The target is a fibronectin type-III domain-containing protein.

Target sequence: MAPDAPSIEVTAGDGKVSYKLTDPSGASDITGYKILYRTGSAIFTEKEVTTKTGDISGLTNGSEYEFKAQTKNEIGYGKESAIVKITPTPA

Starting antibody Fv: VH: QVQLQQPGAEVVKPGASVRLSCKASGYTFTDYYMNWVKQRPGQGLEWIGNIRPYNGDENHNEKFKSKATLTADTSSSTAYMQLSSLTSDDSAVYYCARGTFSQYNFEYWGQGTTLTVSS VL: DVQMTQSPASLSVSVGETVTITCRASENIDNYLAWYQQKQGKSPQLLVYAASKLHAGVPSRFSGSGSGTQYSLKINSLQSEDFGSYYCQHNYIYPLTFGSGTKLEIK

Here is the predicted structure of the unmutated complex.
């Protein structure tokens, strides 16, 4: 089966957002993650990542972004996390 | 190497239904939306909709919502589009397409299936 | 829905000329715009994404520009292999929509 949803925590940076993922309870054989993010009503941008912490760069300071994540195993990507909101801010 | 394989041609009668296929290879089929695009002879491109194969999440152009049904078979890595109640207006080339990082910049296209609706 | 108004509908030009094709979106699409080339009888091919970024393998004579609602594709020193049709497409909100296309023909 594909995995349950991870949880995602985000921290605002200058033109970027730092993320921290927590694996869903009971998950095994995780091979990766997907971060989904957007501002306004735009279609979500998706980024594949292999680590539970990292940065999403190239974001507009002052714009509120929505973030969510998925966990991947050999079956594929699973359920989406809840959305968290954050606004990048100048240093 | 990502490849999207489509049959070259389909001929069907008005009023019938047809199911067009798009077999994906070279990537994890369930990870990405599969998009469908219509092009009538000598005309531009129209986005029909997309489907995410694992969870069945779909987005449709309202213009095609009653015409096109999107499905995916994860065991064969094949996306399908069924077109119903066919008329001559449905005669077109139909492409499947997949994005990359941004998923909506269609980097990979099938070769297209030419559908002819003829009595 | 976001409407894409593409112009011109066609151009008749010679090899070596510089061509500009424009697209206007009915609302801000925030650089969520791609350009495609389609040669006769072939599938479309991605040229430009995010308004100005060249897709891998695309010659540097192609460039995209614009912001907000106004976008352009420029082809410097047109080559014989550049004839065909060109389409813009936004990927900002659903539904995705294409411009009506520009047919680039040899003079």
């Amino acid at each position: 089966m594909a995995p349950d949803a991870p949880s995602i925590e985000v921290t605002a940076g200058d033109g970027k957002v730092s993320y921290k993922l927590t694996d869903p309870s009971g998950a095994s054989d995780i091979t990766g993650y997907k971060i989904l993010y957007r501002t306004g009503s735009a279609i979500f941008t998706e980024k594949e990542v292999t680590t539970k912490t990292g940065d999403i760069s190239g974001l507009t300071n002052g714009s509120e972004y929505e973030f969510k994540a998925q966990t991947k195993n050999e079956i594929g990507y699973g359920k989406e996390s809840a959305i968290v909101k954050i606004t990048p801010t100048p240093a | 190497q990502v490849q999207l394989q489509q049959p070259g041609a389909e001929v069907v009668k008005p009023g019938a239904s047809v199911r067009l296929s798009c077999k994906a290879s070279g990537y994890t089929f369930t990870d990405y939306y599969m998009n469908w695009v219509k092009q009538r002879p000598g005309q531009g491109l129209e986005w029909i909709g997309n489907i995410r194969p694992y969870n069945g999440d779909e987005n449709h152009n309202e213009k095609f919502k009653s015409k096109a049904t999107l499905t995916a078979d994860t065991s064969s890595s094949t996306a399908y589009m069924q077109l119903s109640s066919l008329t001559s207006d449905d005669s077109a080339v139909y492409y499947c397409a997949r994005g990359t990082f941004s998923q909506y910049n269609f980097e990979y296209w099938g070769q297209g299936t030419t559908l002819t609706v003829s009595s | 829905d976001v409407q894409m108004t593409q112009s011109p509908a066609s151009l008749s030009v010679s090899v070596g000329e510089t061509v500009t094709i424009t697209c206007r979106a009915s609302e801000n699409i925030d650089n969520y715009l791609a350009w495609y080339q389609q040669k006769q009888g072939k599938s479309p091919q991605l040229l430009v994404y995010a308004a100005s970024k060249l897709h891998a393998g695309v010659p540097s004579r192609f460039s995209g520009s614009g912001s907000g609602t106004q976008y352009s594709l420029k082809i410097n020193s047109l080559q014989s292999e550049d004839f065909g049709s060109y389409y813009c497409q936004h990927n900002y909100i659903y539904p995705l929509t294409f411009g009506s296309g520009t047919k680039l023909e040899i003079k």

All structures and binding effects here are computed estimates, and none has been tested by experiment.

The first step pairs H:p.Arg52Gln with L:p.Leu96Arg, and the mutant is predicted to be affinity-reducing. (H: and L: mark the binder's heavy and light chains, each numbered sequentially; target residues have no prefix.) In CDR-H2, H:Arg52 forms a salt bridge with Glu80 while lying near the like-charged Lys34, and in CDR-L3, L:Leu96 grazes Ile43. The variant cannot be placed reliably on the target, so its contacts are unknown. Either substitution could be responsible, and the starting design remains the parent sequence, the best so far, on which the next step builds.

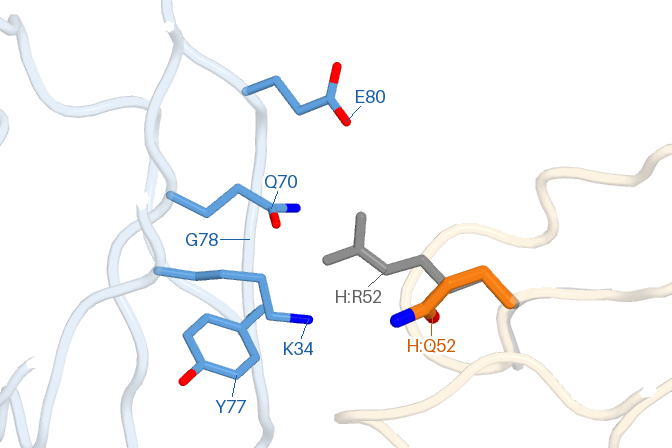
H:p.Arg52Gln is overlaid on the parent pose, with the old side chain gray, the new one orange, and target Lys34, Gln70, Tyr77, Gly78 and Glu80 blue. These views use one predicted model apiece and draw its polar contacts as dashes; the text follows the consensus of the predictions, so the two can differ.

Next, H:p.Tyr33Phe and L:p.Leu96Tyr are evaluated together, and the predicted effect on binding is unfavorable. The original residues only brush the target, H:Tyr33 at Glu46 and L:Leu96 at Ile43. One substitution removes a hydroxyl and the other adds bulk, but without a dependable model of the complex, the cause is unresolved. The parent sequence is kept.

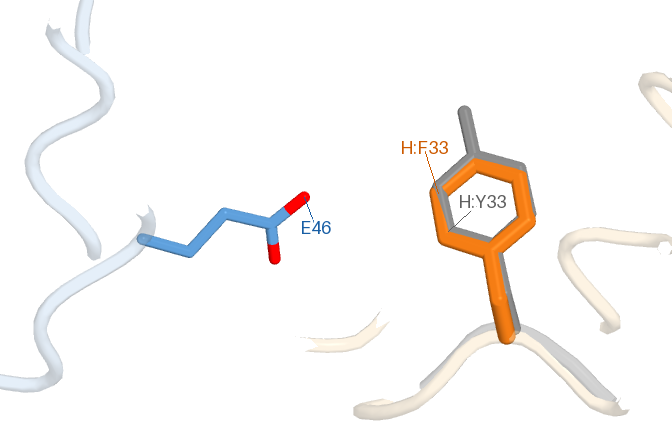
H:p.Tyr33Phe is superimposed on the parent pose beside target Glu46.

The variant carrying H:p.Tyr54Phe and H:p.Phe101Met is expected to bind about as well as the parent sequence. H:Tyr54 skims Ala2, Ile75 and Tyr77, whereas phenylalanine rests against Tyr77 and Gly78. In CDR-H3, the flexible methionine keeps the packing of H:Phe101 against Glu46, reaches Lys34 and Glu48, and adds a main-chain hydrogen bond with Glu46. The broader contact brings no evident net benefit, and neither substitution is retained.

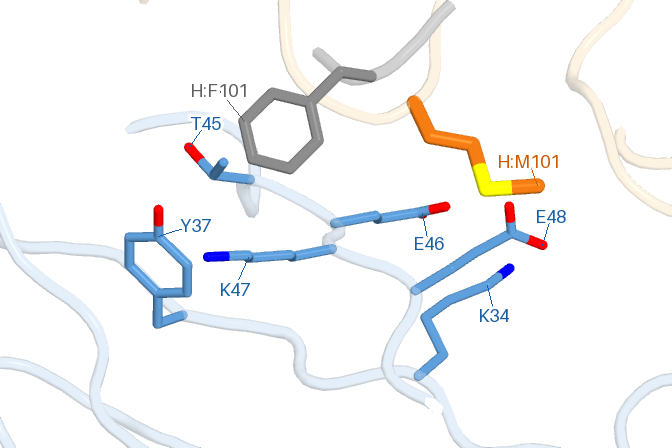
H:p.Phe101Met is shown with target Lys34, Tyr37, Thr45, Glu46, Lys47 and Glu48.

With H:p.Asp31Asn and L:p.Asn91Asp in place, the binder is predicted to hold the target more loosely. H:Asp31 in CDR-H1 lies near the like-charged Glu48, but it forms a salt bridge with Lys72 and leans on Tyr77. L:Asn91 lightly touches Ile43. No trustworthy pose emerges for the variant. Neutralizing the partner of Lys72 may be costly, as may placing a carboxylate beside a hydrophobic side chain. The pair is discarded.

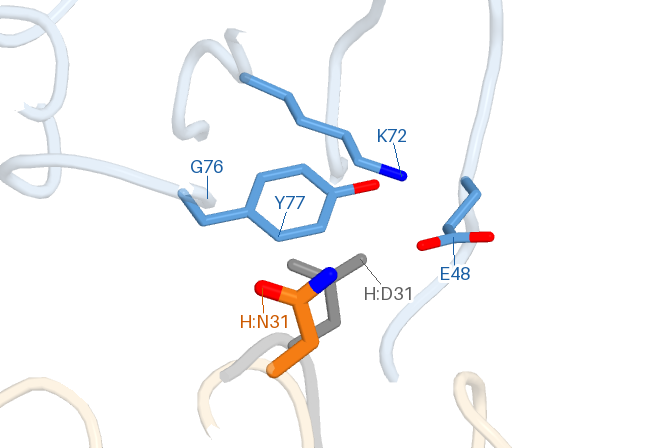
H:p.Asp31Asn is shown with target Glu48, Lys72, Gly76 and Tyr77.

The substitutions H:p.Tyr54Val in CDR-H2 and L:p.Tyr32Lys in CDR-L1 greatly strengthen predicted binding. Of the faint contacts made by H:Tyr54, valine keeps only that with Tyr77, while L:Lys32 grazes Thr45 just as the tyrosine does. These contacts do not explain so large a gain, and neither substitution can be credited alone. Both enter the parent sequence.

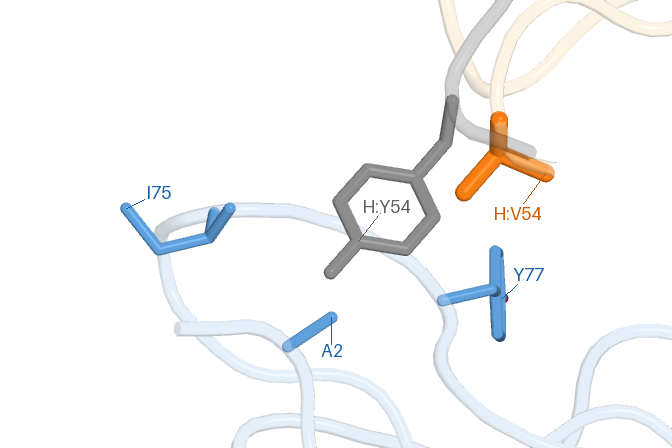
H:p.Tyr54Val is shown with target Ala2, Ile75 and Tyr77.

In this binder, L:p.Lys32Arg with L:p.Asn91Leu boosts predicted binding. Where lysine merely approaches Thr45, arginine hydrogen-bonds to it and to the backbone of Ile43, plausibly because its broad guanidinium group can span neighboring acceptors. L:Leu91 touches Ile43 as lightly as the asparagine it replaces. Meanwhile H:Phe101 gives up packing against Lys34, Glu48 and Tyr77, settles on Ile43 and forms a main-chain hydrogen bond with Glu46, and H:Tyr104 gains a hydrogen bond to Thr45. Recognition thus appears to concentrate on the stretch from Ile43 to Glu46. Both substitutions are carried forward.

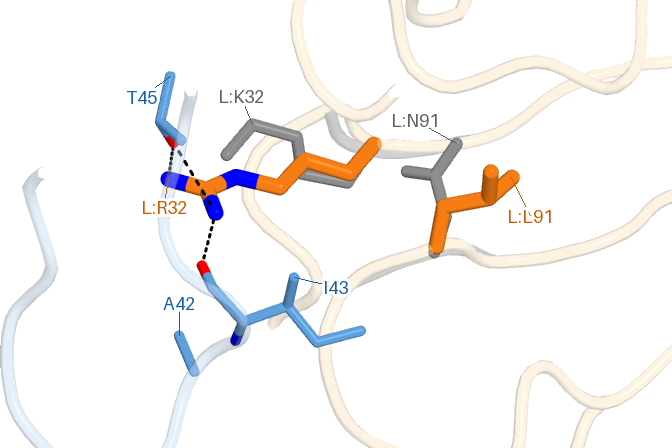
L:p.Lys32Arg and L:p.Asn91Leu are shown with target Ala42, Ile43 and Thr45.

The next mutant combines H:p.Asp31Thr and H:p.Phe101Thr, and its computed classification is affinity-reducing. H:Thr31 has no lasting contact, forfeiting the Lys72 salt bridge and the packing against Tyr77. H:Thr101 only skims Ile43 through Glu46, without the phenylalanine's packing or main-chain bond. Elsewhere, H:Thr30 loses its hydrogen bond to the Ile75 backbone, and H:Arg52 trades a hydrogen bond to Gln70 for a salt bridge with Glu46. Lost charge, lost nonpolar surface or both may account for the decline. The parent sequence stands.

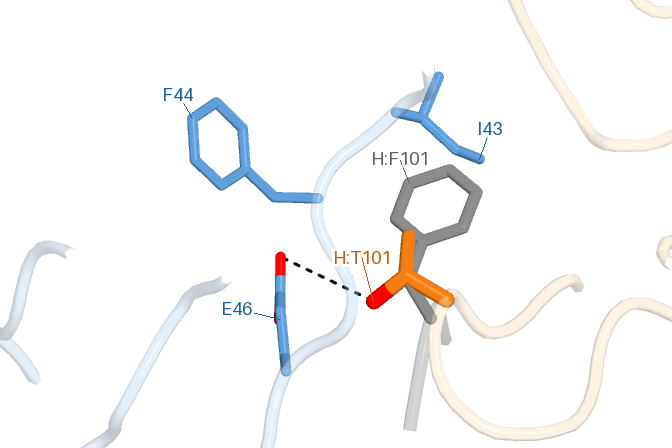
H:p.Phe101Thr is shown with target Ile43, Phe44 and Glu46.

When H:p.Tyr33Ser and L:p.Tyr94Arg are evaluated for their effect on binding, the prediction is strongly unfavorable. Serine loses the light touch of H:Tyr33 on Glu46, while L:Arg94 still lies against Ile43. L:Leu96 now packs there too, and the H:Asp31 backbone bonds to Lys34. However, H:Arg52 leaves Gln70 and nears the like-charged Lys68, and the bond from H:Thr30 to Ile75 disappears. A charged side chain may be a poorer cover for isoleucine than an aromatic ring, although this step does not isolate that effect. Neither substitution is kept.

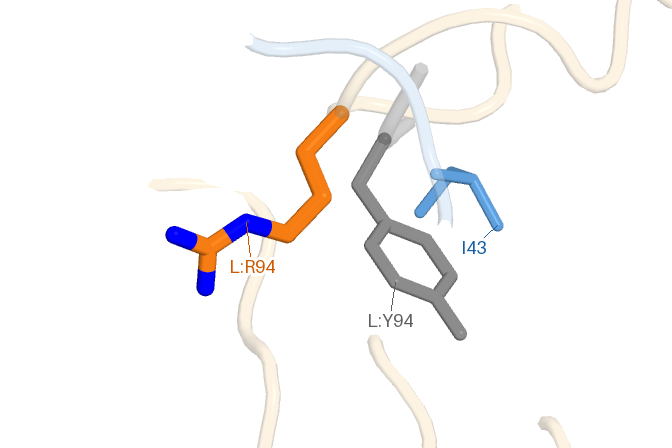
L:p.Tyr94Arg is shown with target Ile43.

The variant with H:p.Arg52Leu and L:p.Tyr92Met is expected to bind far more weakly than the parent sequence. Leucine finds no stable partner, whereas arginine engages Gln70 and Glu80. L:Met92 preserves the tyrosine's packing against Ala42 and its main-chain bond with Ile43. The visible losses lie in the heavy chain and include the bonds from H:Thr30 to Ile75 and from H:Phe101 to Glu46, though a cost from methionine cannot be excluded. The variant is set aside.

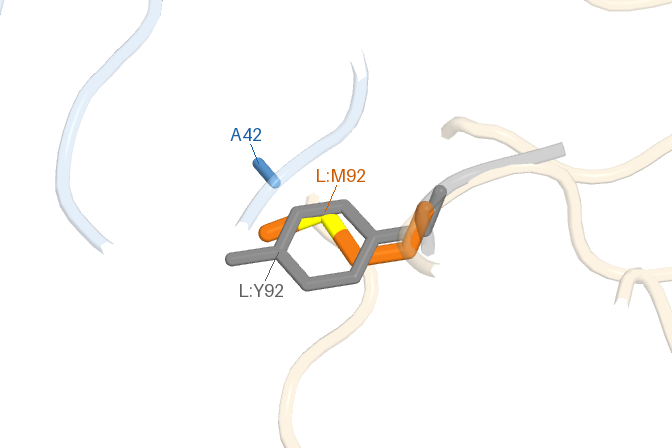
L:p.Tyr92Met is shown with target Ala42.

Once H:p.Tyr104Arg and L:p.Tyr92His are introduced, the binder is predicted to bind less tightly. H:Arg104 exchanges the Thr45 hydrogen bond for packing against Ile43, a bond to the Phe44 backbone and a salt bridge with Glu46. L:His92 keeps the tyrosine's contacts. Yet H:Phe101 loses its hold on Ile43 and Glu46 and rests on Glu48, and H:Thr30 loses its bond to Ile75. The arginine may be winning contacts at the expense of its own loop. The parent sequence is unchanged.

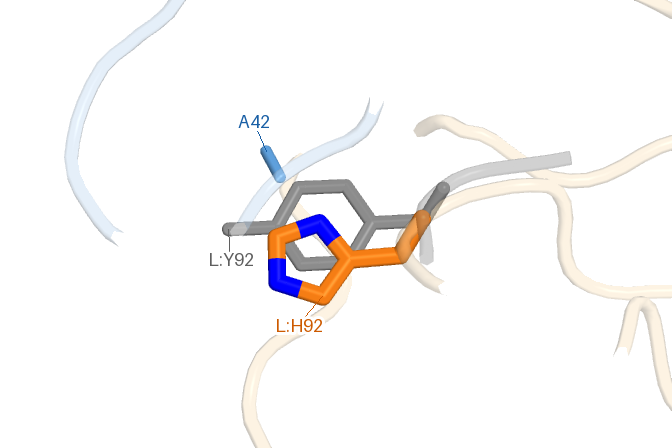
L:p.Tyr92His is shown with target Ala42.

The CDR-H2 substitutions H:p.Arg52Glu and H:p.Val54Tyr leave predicted binding about where it is. The charge reversal replaces the Glu80 salt bridge with a like-charge approach and removes the bond to Gln70, but it also takes a positive charge away from Lys34. H:Tyr54 now supplies a hydrogen bond to Gln70, and H:Tyr33 gains one to Glu46. These changes may offset one another, and arginine appears dispensable in this combination. With no clear gain, the parent sequence is retained.

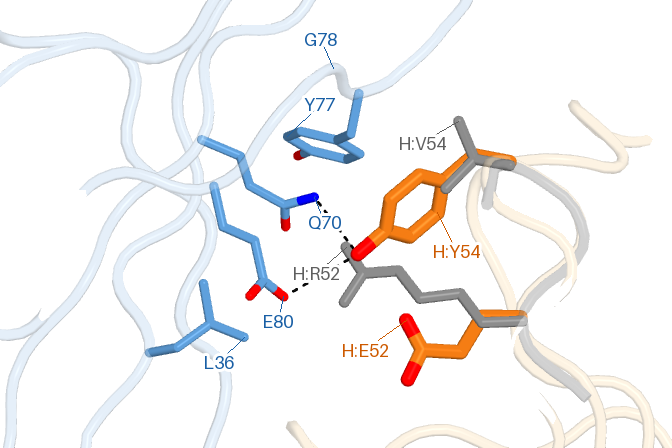
H:p.Val54Tyr and H:p.Arg52Glu are shown with target Leu36, Gln70, Tyr77, Gly78 and Glu80.

For the mutant bearing H:p.Ser102Gln and L:p.Leu91Val, the predicted classification is affinity-reducing. Both positions stay marginal: glutamine brushes Thr45 and Lys47 as well as the serine's neighbor Glu46, and valine, like leucine, grazes Ile43. The cost may be indirect, since H:Phe101 gives up its Ile43 packing and Glu46 main-chain bond for contact with Lys34 and Glu48, while H:Arg52 switches from Gln70 to Glu46. Both substitutions are dropped.

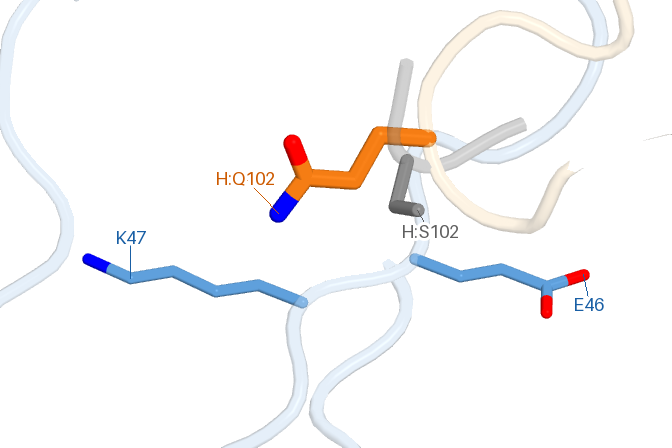
H:p.Ser102Gln is shown with target Glu46 and Lys47.

The following step evaluates H:p.Tyr104Ser with L:p.Tyr92Leu, and the computed call is strongly unfavorable. Serine retains a hydroxyl but is presumably too short to reach Thr45, and it makes no persistent contact. L:Leu92 keeps the main-chain bond with Ile43 but no longer packs against Ala42, which L:Ile93 takes up. H:Phe101 moves from Ile43 to Glu48, and the bond between H:Thr30 and Ile75 is lost. Either tyrosine could matter, and both remain in the parent sequence.

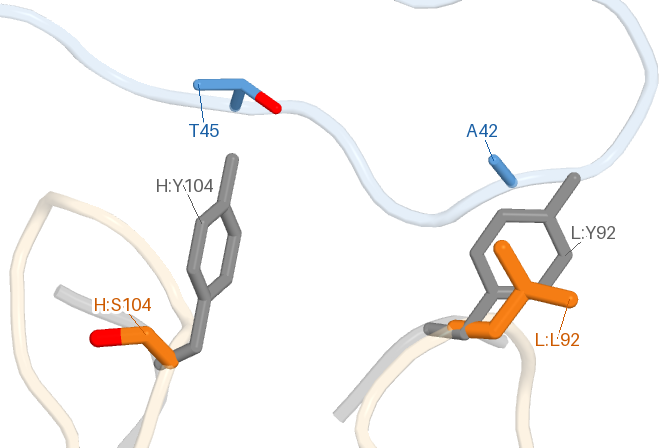
L:p.Tyr92Leu and H:p.Tyr104Ser are shown with target Ala42 and Thr45.

The variant combining H:p.Phe101Ile and H:p.Tyr104Asp is expected to bind much more weakly than the parent sequence. Isoleucine rests on Glu48 instead of engaging Ile43 and Glu46, and aspartate loses the Thr45 bond without finding another partner. The binder shifts on the target, with H:Gln103 bonding to Glu46 and the Phe44 backbone, and H:Arg52 pairing with Glu46 in place of Gln70. H:Thr30 and L:Arg32 lose their bonds to the target backbone. The CDR-H3 aromatics may therefore help to set the binder's orientation, and the variant is not carried forward.

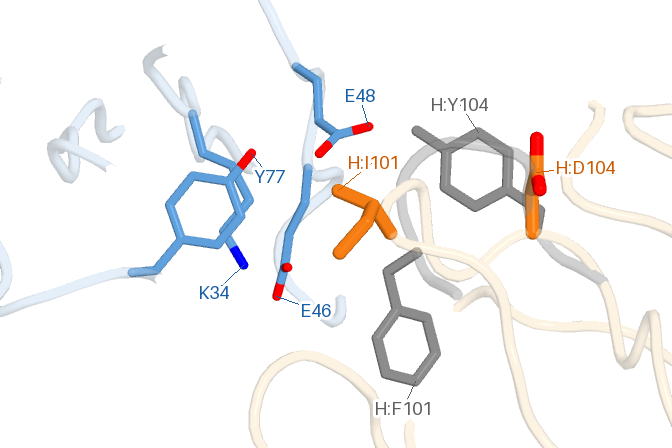
H:p.Phe101Ile and H:p.Tyr104Asp are shown with target Lys34, Glu46, Glu48 and Tyr77, with the parent binder overlaid on the new pose.

With H:p.Val54Ile and H:p.Tyr104Leu in place, predicted binding is far looser. Neither new side chain holds a contact, so the light touch on Tyr77 and the hydrogen bond to Thr45 vanish. H:Phe101 exchanges Ile43 for Lys34, H:Arg52 exchanges Gln70 for Glu46, and H:Asp31 approaches the like-charged Glu48. Every replacement of H:Tyr104 coincides with H:Phe101 leaving Ile43, which suggests that the tyrosine supports that arrangement, although it is never changed alone. The parent sequence is kept.

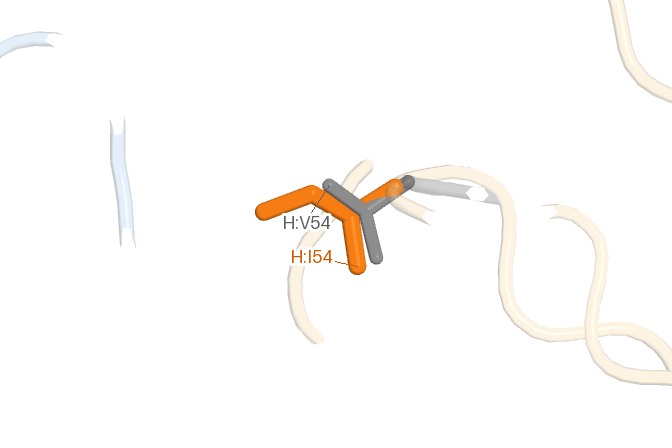
H:p.Val54Ile is shown with the parent binder overlaid on the new pose and no target residue near enough to draw.

In this binder, H:p.Thr30Ile together with L:p.Ile93Val boosts predicted binding. In CDR-H1, the threonine's hydrogen bond to the Ile75 backbone gives way to isoleucine packing against Ile75 and Gly76. In CDR-L3, L:Ile93 rests on Ser41, whereas the smaller valine only skims Ser41, Ala42 and Ile43. Covering nonpolar loop surface may be worth more than a hydrogen bond that water can also supply, but the contributions of the substitutions cannot be separated. Both are adopted.

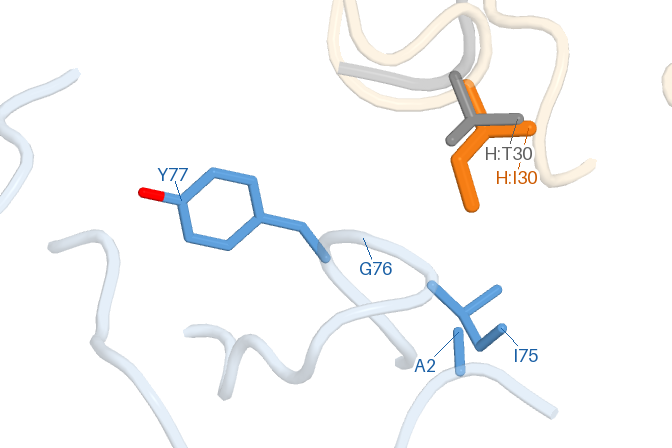
H:p.Thr30Ile is shown with target Ala2, Ile75, Gly76 and Tyr77.

This variant is the best design overall, with a confidently modeled interface and far better predicted binding than the start. Its net substitutions are H:p.Thr30Ile, H:p.Tyr54Val, L:p.Tyr32Arg, L:p.Asn91Leu and L:p.Ile93Val.

Final antibody Fv: VH: QVQLQQPGAEVVKPGASVRLSCKASGYTFIDYYMNWVKQRPGQGLEWIGNIRPVNGDENHNEKFKSKATLTADTSSSTAYMQLSSLTSDDSAVYYCARGTFSQYNFEYWGQGTTLTVSS VL: DVQMTQSPASLSVSVGETVTITCRASENIDNRLAWYQQKQGKSPQLLVYAASKLHAGVPSRFSGSGSGTQYSLKINSLQSEDFGSYYCQHLYVYPLTFGSGTKLEIK

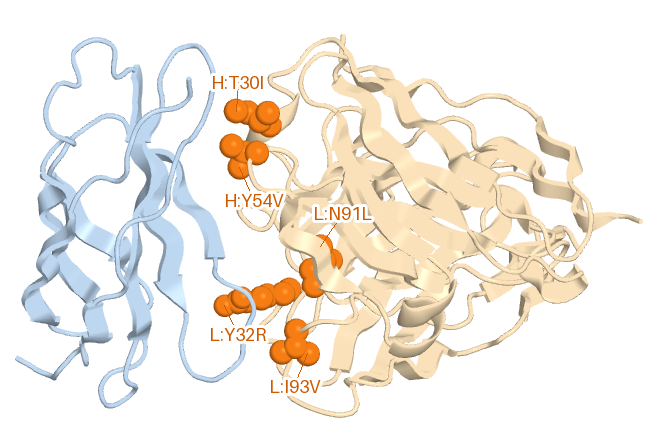
The final complex is shown with the target pale blue, the binder pale orange and the side chains that differ from the start as orange spheres.

The predictions favor a binder that grips the target's loop and strand from Ala42 to Glu46 through aromatic packing and hydrogen bonds. L:Tyr92 covers Ala42 and bonds to the Ile43 backbone, L:Tyr94 and H:Phe101 rest on Ile43, and the main chain of H:Phe101 pairs with that of Glu46, against which H:Ser102 packs. Thr45 appears to suit long hydrogen-bonding side chains, here H:Tyr104 and L:Arg32. At the patch from Lys72 to Glu80, the favored arrangement has nonpolar H:Ile30 on Ile75 and Gly76, acidic H:Asp31 at Lys72 and Tyr77, and basic H:Arg52 at Glu80, although H:Glu52 is tolerated alongside H:Tyr54. The aliphatic H:Val54, L:Leu91 and L:Val93 accompany gains while making little contact.

Because the substitutions come in pairs, preferences at single positions remain inferences. Within that limit, the predictions argue against replacing the CDR-H3 aromatics with small or charged residues, neutralizing H:Asp31, introducing charge into CDR-L3 beside Ile43, and adding contacts at the price of drawing H:Phe101 away from Ile43 and the Glu46 backbone.